# Mutating a nanobody against a Poribacteria WGR domain-containing protein

The target is a WGR domain-containing protein from a Poribacteria bacterium: MYTYEEIEFRIPVREGFYNYRQKVSPAYLVIDIDIPWASIVVHRKPGKPDDRWYVSEFSTGGSINIPKSTSRDEAVQHAVAKIRQLGREGYQKGLL

The starting nanobody, numbered sequentially along its chain: EVQLVESGGGLVQAGGSLRLSCVASGIIVSAVKMAWYRQPPGNERDWVATIIHRSTKYADSVKGRFTVSRDNAKNTLYLQMNSLEPEDTATYYCWDAFNDIWGQGTLVTVSS

A model of the two together, with the target as the first chain:
């Protein structure tokens, strides 16, 4: 079980030639992941939400690719597992 | 280019206080996970405190004595150290977790 803090959060969105940042809501910073170099936000899809939770990196808004998750805790579990699999270098490289 | 510059270290007697500063450029300190670490002489770096958004965490050895804060207008991270003990003697570093960037460190010496 994770501790969450609701925050205002924006992610990068690409539409054709245009790049911009779009607010996602609700968005929760995950306080207590046990990975010192990682920080993630669990949130809904931009615009019209679906029944999924998505995870992005806090500093950049870059996406963490996870299986479909309809539970907030499940999405975070998948993201943490993915981050551990990637390691620091894979994590940073994939988000840049 | 990201740079972190610590300052405020020095010699202080046990029971005293110091405030360390970490001035950042190339990032916005409120938009990244930041931490303080310290390296005692002849030892490895030990985690001291972390700040992300509005949440702070502390190592058990410094809880109640040290406080992390920031001044977003000055893009600066602070470590307020109270009730200092000789065991707090170390070089203190600030760290930008995502970019894996460290400052040069500032030496704190606590005499008995």
């Amino acid at each position: 079980m994770y501790t969450y803090e609701e925050i205002e959060f924006r992610i990068p969105v690409r539409e054709g030639f245009y790049n911009y940042r779009q607010k996602v809501s609700p968005a929760y910073l995950v306080i207590d992941i046990d990975i010192p170099w990682a920080s993630i936000v669990v949130h809904r899809k931009p615009g019209k939400p679906d029944d999924r939770w998505y995870v992005s990196e806090f500093s950049t808004g870059g996406s963490i690719n996870i299986p479909k998750s309809t539970s907030r805790d499940e999405a975070v579990q998948h993201a943490v597992a993915k981050i551990r699999q990637l390691g620091r270098e894979g994590y940073q490289k994939g988000l840049l | 280019e990201v740079q972190l510059v610590e300052s405020g270290g020095g010699l202080v007697q046990a029971g005293g206080s110091l405030r360390l500063s970490c001035v950042a450029s190339g990032i916005i300190v409120s938009a990244v996970k930041m931490a303080w670490y310290r390296q005692p002489p002849g030892n490895e770096r030990d985690w001291v405190a972390t700040i992300i958004h509005r949440s702070t965490k502390y190592a058990d050895s410094v809880k109640g004595r040290f406080t992390v804060s920031r001044d977003n207008a000055k893009n600066t991270l602070y470590l307020q150290m109270n009730s200092l003990e000789p065991e707090d003697t170390a070089t203190y570093y600030c760290w930008d977790a995502f970019n894996d960037i460290w400052g040069q460190g500032t030496l704190v010496t606590v005499s008995s």

All structures and binding effects here are computed, and would need experiments to confirm them.

## Histidine 53 to glycine, asparagine 99 to threonine, aspartate 100 to glutamate

The binder's His53, in CDR2, rests against target Ile7. In CDR3, Asn99 grazes target Gln92 and Asp100 forms a salt bridge with target Arg88. The variant shows about the same predicted binding, so the starting design remains the running best.

Glu100 keeps the bridge, while Gly53 and Thr99 contribute little contact. Binder Arg54 gains a backbone hydrogen bond to target Glu5, which may offset the lost histidine packing.

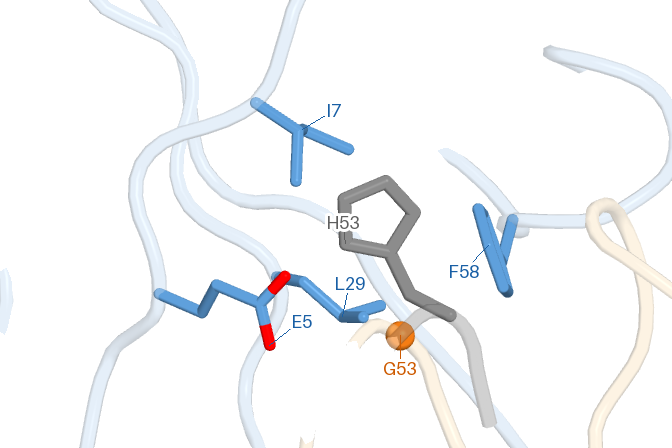
Histidine 53 to glycine near target Glu5, Ile7, Leu29 and Phe58, with the old side chain gray, the new residue orange and the target blue. These views use one predicted model apiece and draw its polar contacts as dashes; some don't hold up in repeat predictions, and the text doesn't count them.

## Alanine 31 to serine, phenylalanine 98 to leucine, asparagine 99 to leucine

The backbone of Ala31, in CDR1, hydrogen bonds to target Ser59. Phe98 lies against target Glu57, Thr60, Tyr91, Gln92, Leu95 and Leu96, and Asn99 skims target Gln92. This form is predicted to perform better and becomes the running best, with all three mutations carried forward.

Ser31 keeps the backbone bond, Leu98 settles against target Ser59 and Thr60, and Leu99 takes over Phe98's backbone bond to target Gln92. A smaller side chain at 98 may seat the loop more comfortably, but this design cannot separate the mutations.

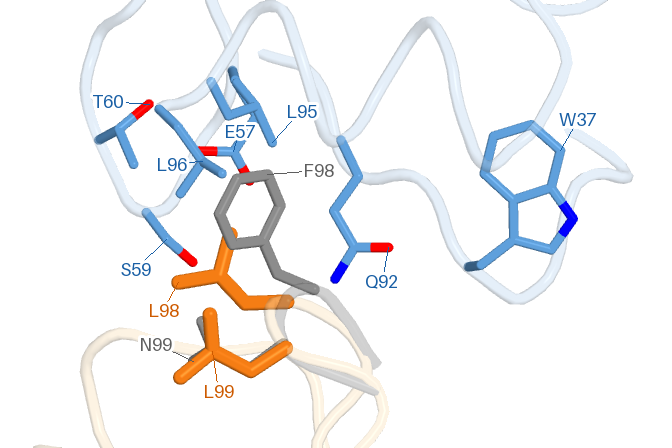
Phenylalanine 98 to leucine and asparagine 99 to leucine, with target Ser59, Thr60 and Gln92.

## Lysine 57 to leucine

The binder's Lys57, in CDR2, has no lasting contact with the target. The mutation leaves the predicted hold looser than the running best's.

Leu57 reaches target Ile31, but binder Ser31 loses its bond to target Ser59, and binder Ile52 moves from target Phe58 to Ile31. The added hydrophobic contact seems to pull the interface out of register.

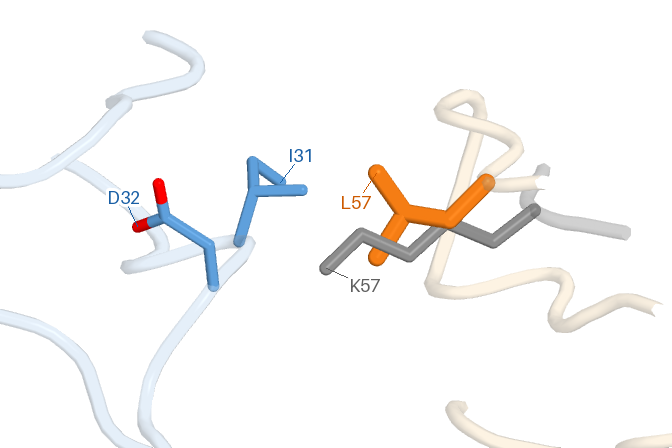
Lysine 57 to leucine beside target Ile31 and Asp32.

## Lysine 33 to arginine, leucine 98 to histidine, aspartate 100 to asparagine

Lys33, in CDR1, hydrogen bonds to the backbone of target Pro36 and Ala38. Leu98 contacts target Ser59 and Thr60, and Asp100 pairs with target Arg88. The computed effect is a far looser hold.

No reliable binding pose emerges. Arginine's broad tip may not fit where lysine's compact one does, though either other mutation could be responsible.

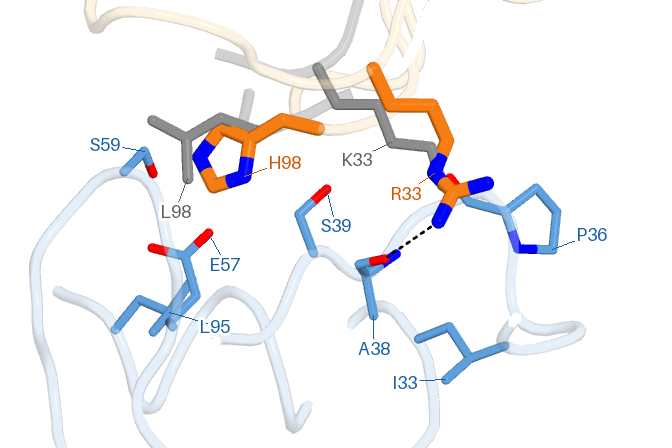
Lysine 33 to arginine and leucine 98 to histidine, with target Pro36, Ala38, Ser39 and Ser59.

## Isoleucine 52 to arginine

Ile52, in CDR2, nestles against target Leu29 and Phe58. Predicted target engagement falls far below that of the running best.

The complex has no convincing arrangement. A long, charged side chain probably suits this hydrophobic patch poorly, since burying a charge without a partner is costly.

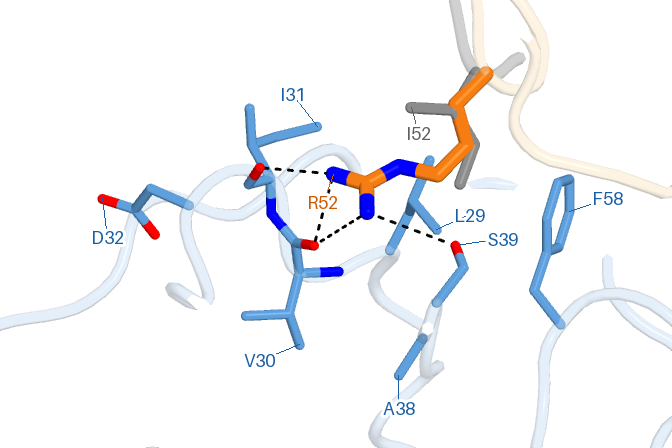
Isoleucine 52 to arginine among target Leu29, Ile31 and Phe58.

## Histidine 53 to valine, serine 55 to valine, tryptophan 95 to glutamine

His53 touches target Ile7 and Leu29, Ser55 hydrogen bonds to target Glu5, and Trp95, in CDR3, lies against target Pro36 and Trp37. The variant shows greatly reduced predicted binding.

Both valines find packing partners, but Val55 has no hydroxyl to offer target Glu5, and Gln95 only brushes target Arg88. Binder Ala97 also leaves target Trp37, and binder Ser31 loses its backbone bond. Extra CDR2 packing apparently cannot cover these losses.

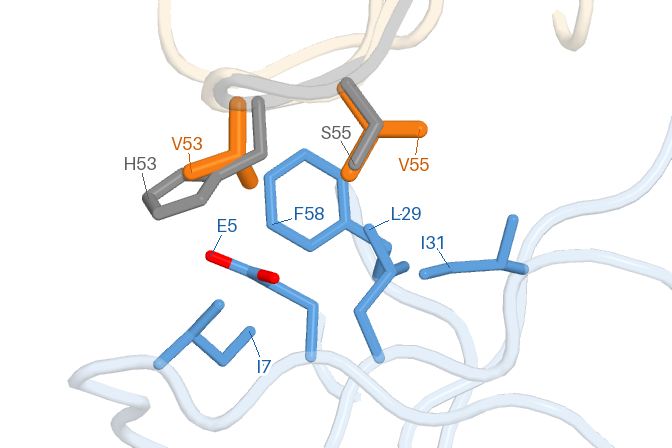
Histidine 53 to valine and serine 55 to valine, with target Glu5, Ile7, Leu29, Ile31 and Phe58.

## Leucine 99 to asparagine

Leu99 bonds through its backbone to target Gln92. With the original asparagine restored, the design is predicted to perform on a par with the running best, which keeps its leucine.

Asn99 makes only glancing contact with target Gln92. This suggests that the earlier gain came mainly from Ser31, Leu98 or both.

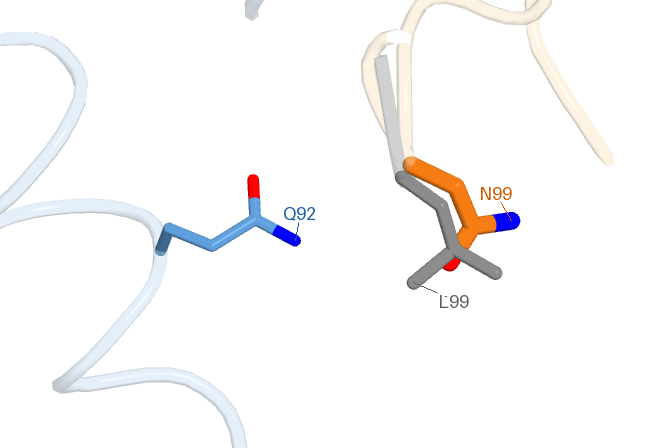
Leucine 99 to asparagine beside target Gln92.

## Valine 32 to isoleucine, histidine 53 to threonine, aspartate 100 to tyrosine

Val32, in CDR1, lightly touches target Phe58 and Ser59. His53 meets target Ile7 and Leu29, and Asp100 pairs with target Arg88. These mutations leave the modelled hold much looser.

There is no dependable pose to inspect. Added bulk at 32 or 100 could crowd the interface, but the cause is unresolved.

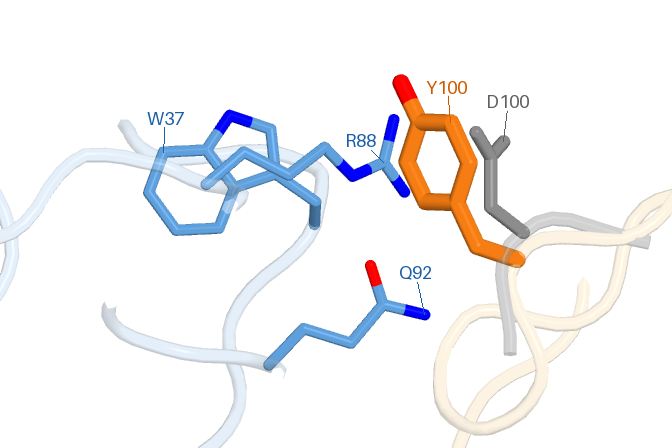
Aspartate 100 to tyrosine, overlaid on the running best's pose, with target Trp37, Arg88 and Gln92.

## Serine 30 to arginine

Ser30, in CDR1, just grazes target Phe58. The predicted result of this change is a far weaker hold.

Arg30 grazes the same residue, so the contacts do not explain the drop.

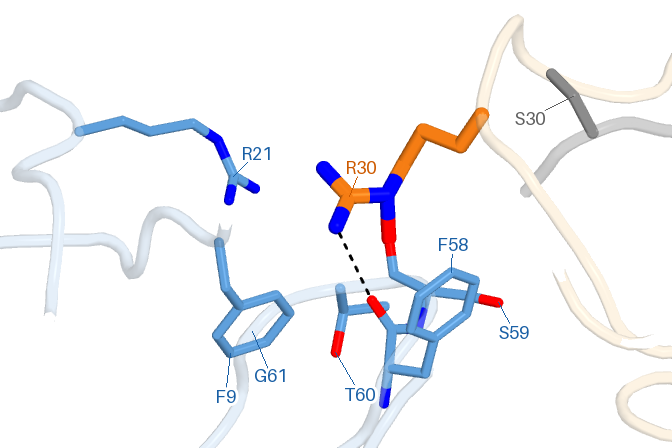
Serine 30 to arginine, with the earlier binder overlaid on the new pose, near target Arg21, Phe58 and Ser59.

## Serine 55 to glycine, tryptophan 95 to tyrosine, aspartate 100 to serine

Ser55 bonds to target Glu5, Trp95 covers target Pro36 and Trp37, and Asp100 bridges to target Arg88. Computed engagement is sharply reduced relative to the running best.

The binder finds no trustworthy placement. Losing the hydroxyl at 55 and shrinking the ring at 95 may weaken separate anchors at once.

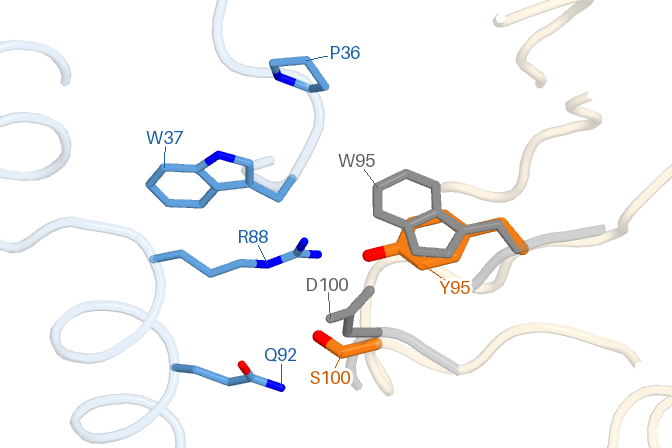
Tryptophan 95 to tyrosine and aspartate 100 to serine, overlaid on the running best's pose, with target Pro36, Trp37 and Arg88.

## Serine 30 to lysine, serine 55 to tyrosine, leucine 99 to isoleucine

Ser30 skims target Phe58, while Ser55 and the Leu99 backbone hydrogen bond to target Glu5 and Gln92, respectively. The variant shows much weaker predicted binding.

Its pose is uncertain. Lysine at 30 echoes the long, positive arginine tried there, though tyrosine may also be too large at 55.

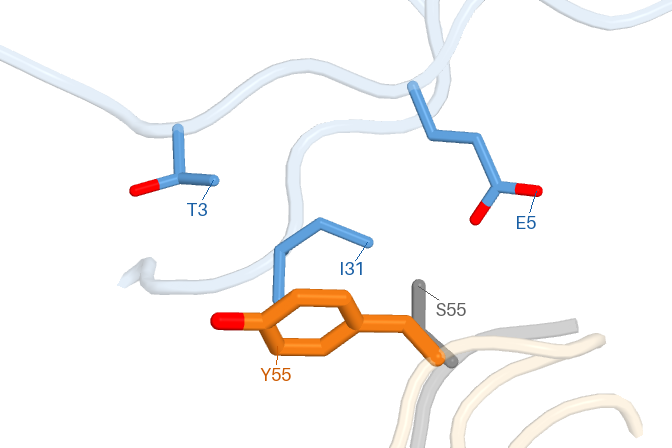
Serine 55 to tyrosine near target Thr3, Glu5 and Ile31.

## Lysine 33 to leucine, arginine 54 to serine, alanine 97 to glutamate

Lys33 bonds to the target backbone, Arg54 forms a salt bridge with target Glu5, and Ala97 sits against target Trp37. This form is expected to perform far worse than the running best.

No credible complex is predicted. Leucine cannot make lysine's side-chain hydrogen bonds, serine cannot form a salt bridge, and glutamate puts charge beside an aromatic ring. Any of these could contribute.

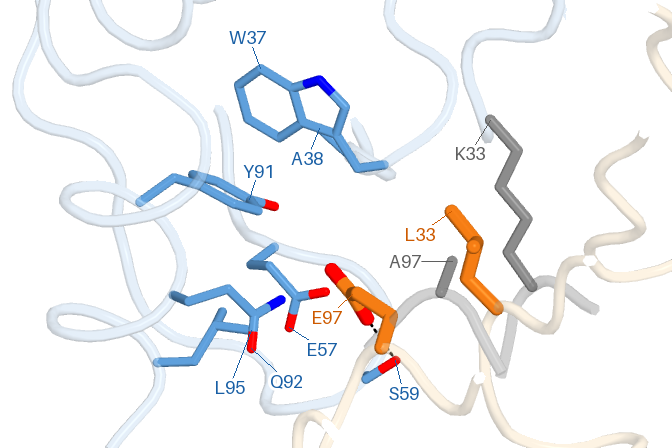
Lysine 33 to leucine and alanine 97 to glutamate, with target Trp37, Ala38 and Glu57.

## Aspartate 100 to valine

Asp100 both leans on target Arg88 and pairs with its charge. Valine leaves the predicted hold about as it was, and the running best stands.

Val100 rests against target Arg88 and Gln92, while binder Leu98 loses touch with target Thr60. Packing can apparently stand in for the salt bridge.

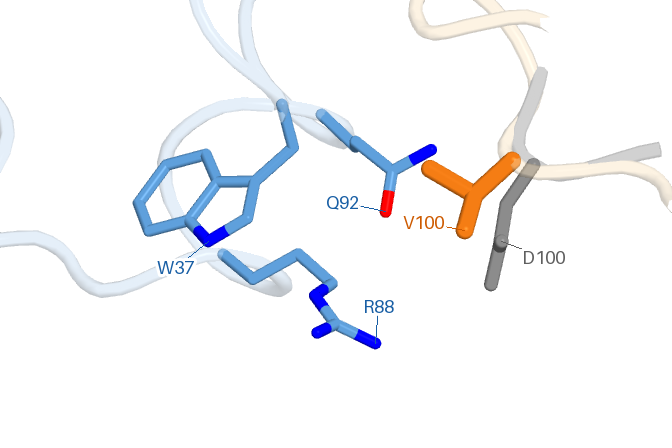
Aspartate 100 to valine with target Trp37, Arg88 and Gln92.

## Lysine 33 to asparagine, histidine 53 to tyrosine, alanine 97 to glutamine

Lys33 reaches the backbone of target Pro36 and Ala38, His53 contacts target Ile7 and Leu29, and Ala97 abuts target Trp37. The computed hold after these changes is far looser.

The binding geometry is unresolved. Asparagine may be too short to reach that backbone, and the other two replacements may be too bulky.

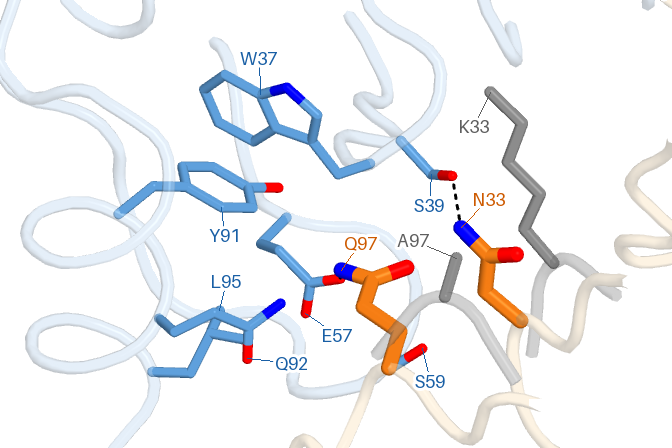
Lysine 33 to asparagine and alanine 97 to glutamine, with target Trp37, Ser39 and Glu57.

## Arginine 54 to isoleucine, leucine 98 to lysine, leucine 99 to glutamine

Arg54 pairs with target Glu5, Leu98 touches target Ser59 and Thr60, and the Leu99 backbone bonds to target Gln92. Predicted engagement drops steeply against the running best.

No pose can be trusted. Since position 99 accepts polar asparagine, the lost salt bridge and the new charge at 98 are likelier causes.

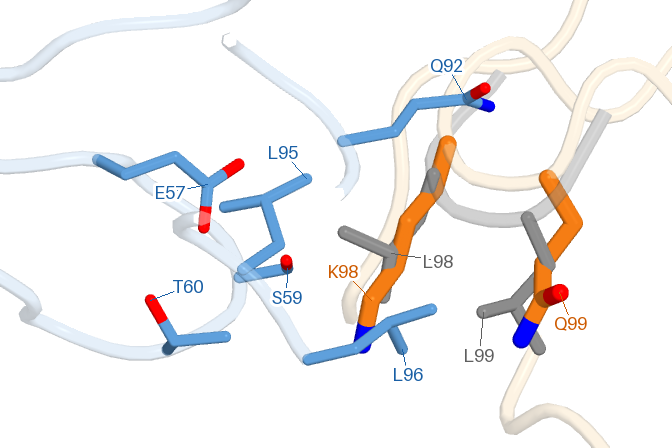
Leucine 98 to lysine and leucine 99 to glutamine, with target Ser59, Thr60, Gln92 and Leu95.

## Leucine 98 to proline

Leu98 lies against target Ser59 and Thr60. The proline variant shows reduced predicted binding.

Pro98 only skims target Glu57, Ser59, Gln92 and Leu95, and binder Ser31 loses its backbone bond. Proline's short ring probably fills the space less well and may constrain the loop.

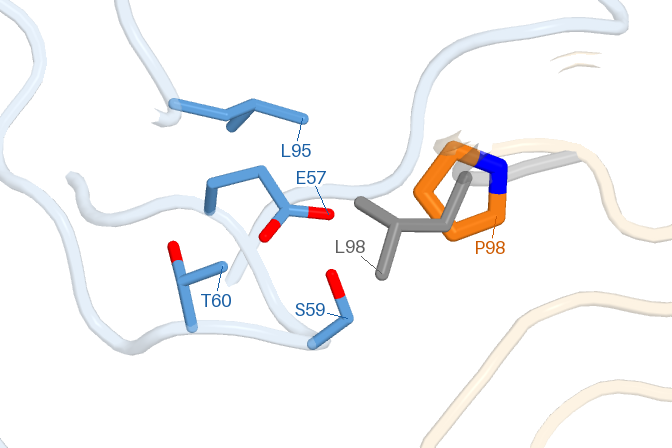
Leucine 98 to proline with target Glu57, Ser59, Thr60 and Leu95.

## Aspartate 100 to threonine

Asp100 makes its salt bridge with target Arg88. The threonine form is predicted to perform better and becomes the running best.

Thr100 still packs against target Arg88 and now hydrogen bonds to both it and target Gln92. Similarly shaped valine only matched aspartate, so the hydroxyl likely supplies the gain.

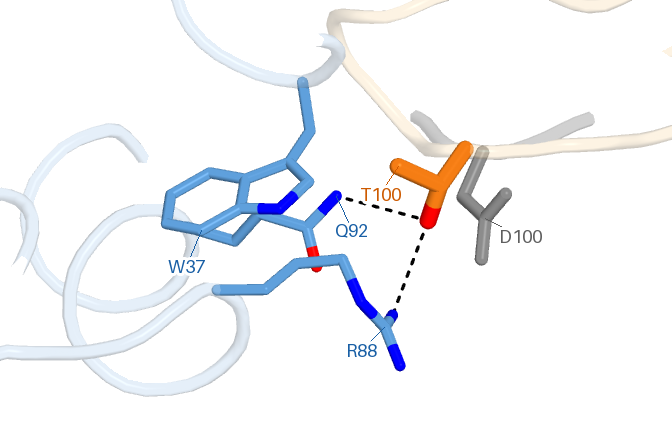
Aspartate 100 to threonine with target Trp37, Arg88 and Gln92.

## The best design

The best design overall carries alanine 31 to serine, phenylalanine 98 to leucine, asparagine 99 to leucine and aspartate 100 to threonine. It has a confidently modelled interface and is predicted to bind far better than the start.

Its sequence: EVQLVESGGGLVQAGGSLRLSCVASGIIVSSVKMAWYRQPPGNERDWVATIIHRSTKYADSVKGRFTVSRDNAKNTLYLQMNSLEPEDTATYYCWDALLTIWGQGTLVTVSS

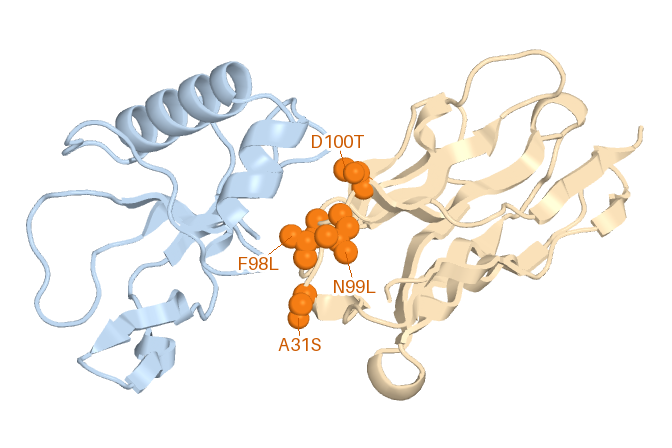
The final complex, with the target pale blue, the binder pale orange and the mutated side chains as orange spheres.

## What this target wants from a binder

The predictions favor hydrophobic isoleucine at binder position 52, against target Leu29 and Phe58, and leucine over proline at 98, beside target Ser59. At 100, they prefer threonine, which can both pack and hydrogen bond at target Arg88 and Gln92, and a negative charge is unnecessary. Position 99 accepts leucine or asparagine.

They also favor keeping Lys33 on the target backbone around Pro36, Arg54 and Ser55 on target Glu5, and Trp95 and small Ala97 on target Trp37. These positions changed only in combinations, so their individual importance is less certain. Binder His53 adds packing on target Ile7 and Leu29 but appears less essential.

The mutations predicted to hurt on their own, and so to avoid, are arginine at 30 or 52, leucine at 57 and proline at 98. The backbone bond from binder Ser31 to target Ser59 looks worth protecting, as it disappears in several designs with weaker predicted binding, even when they gain contacts elsewhere.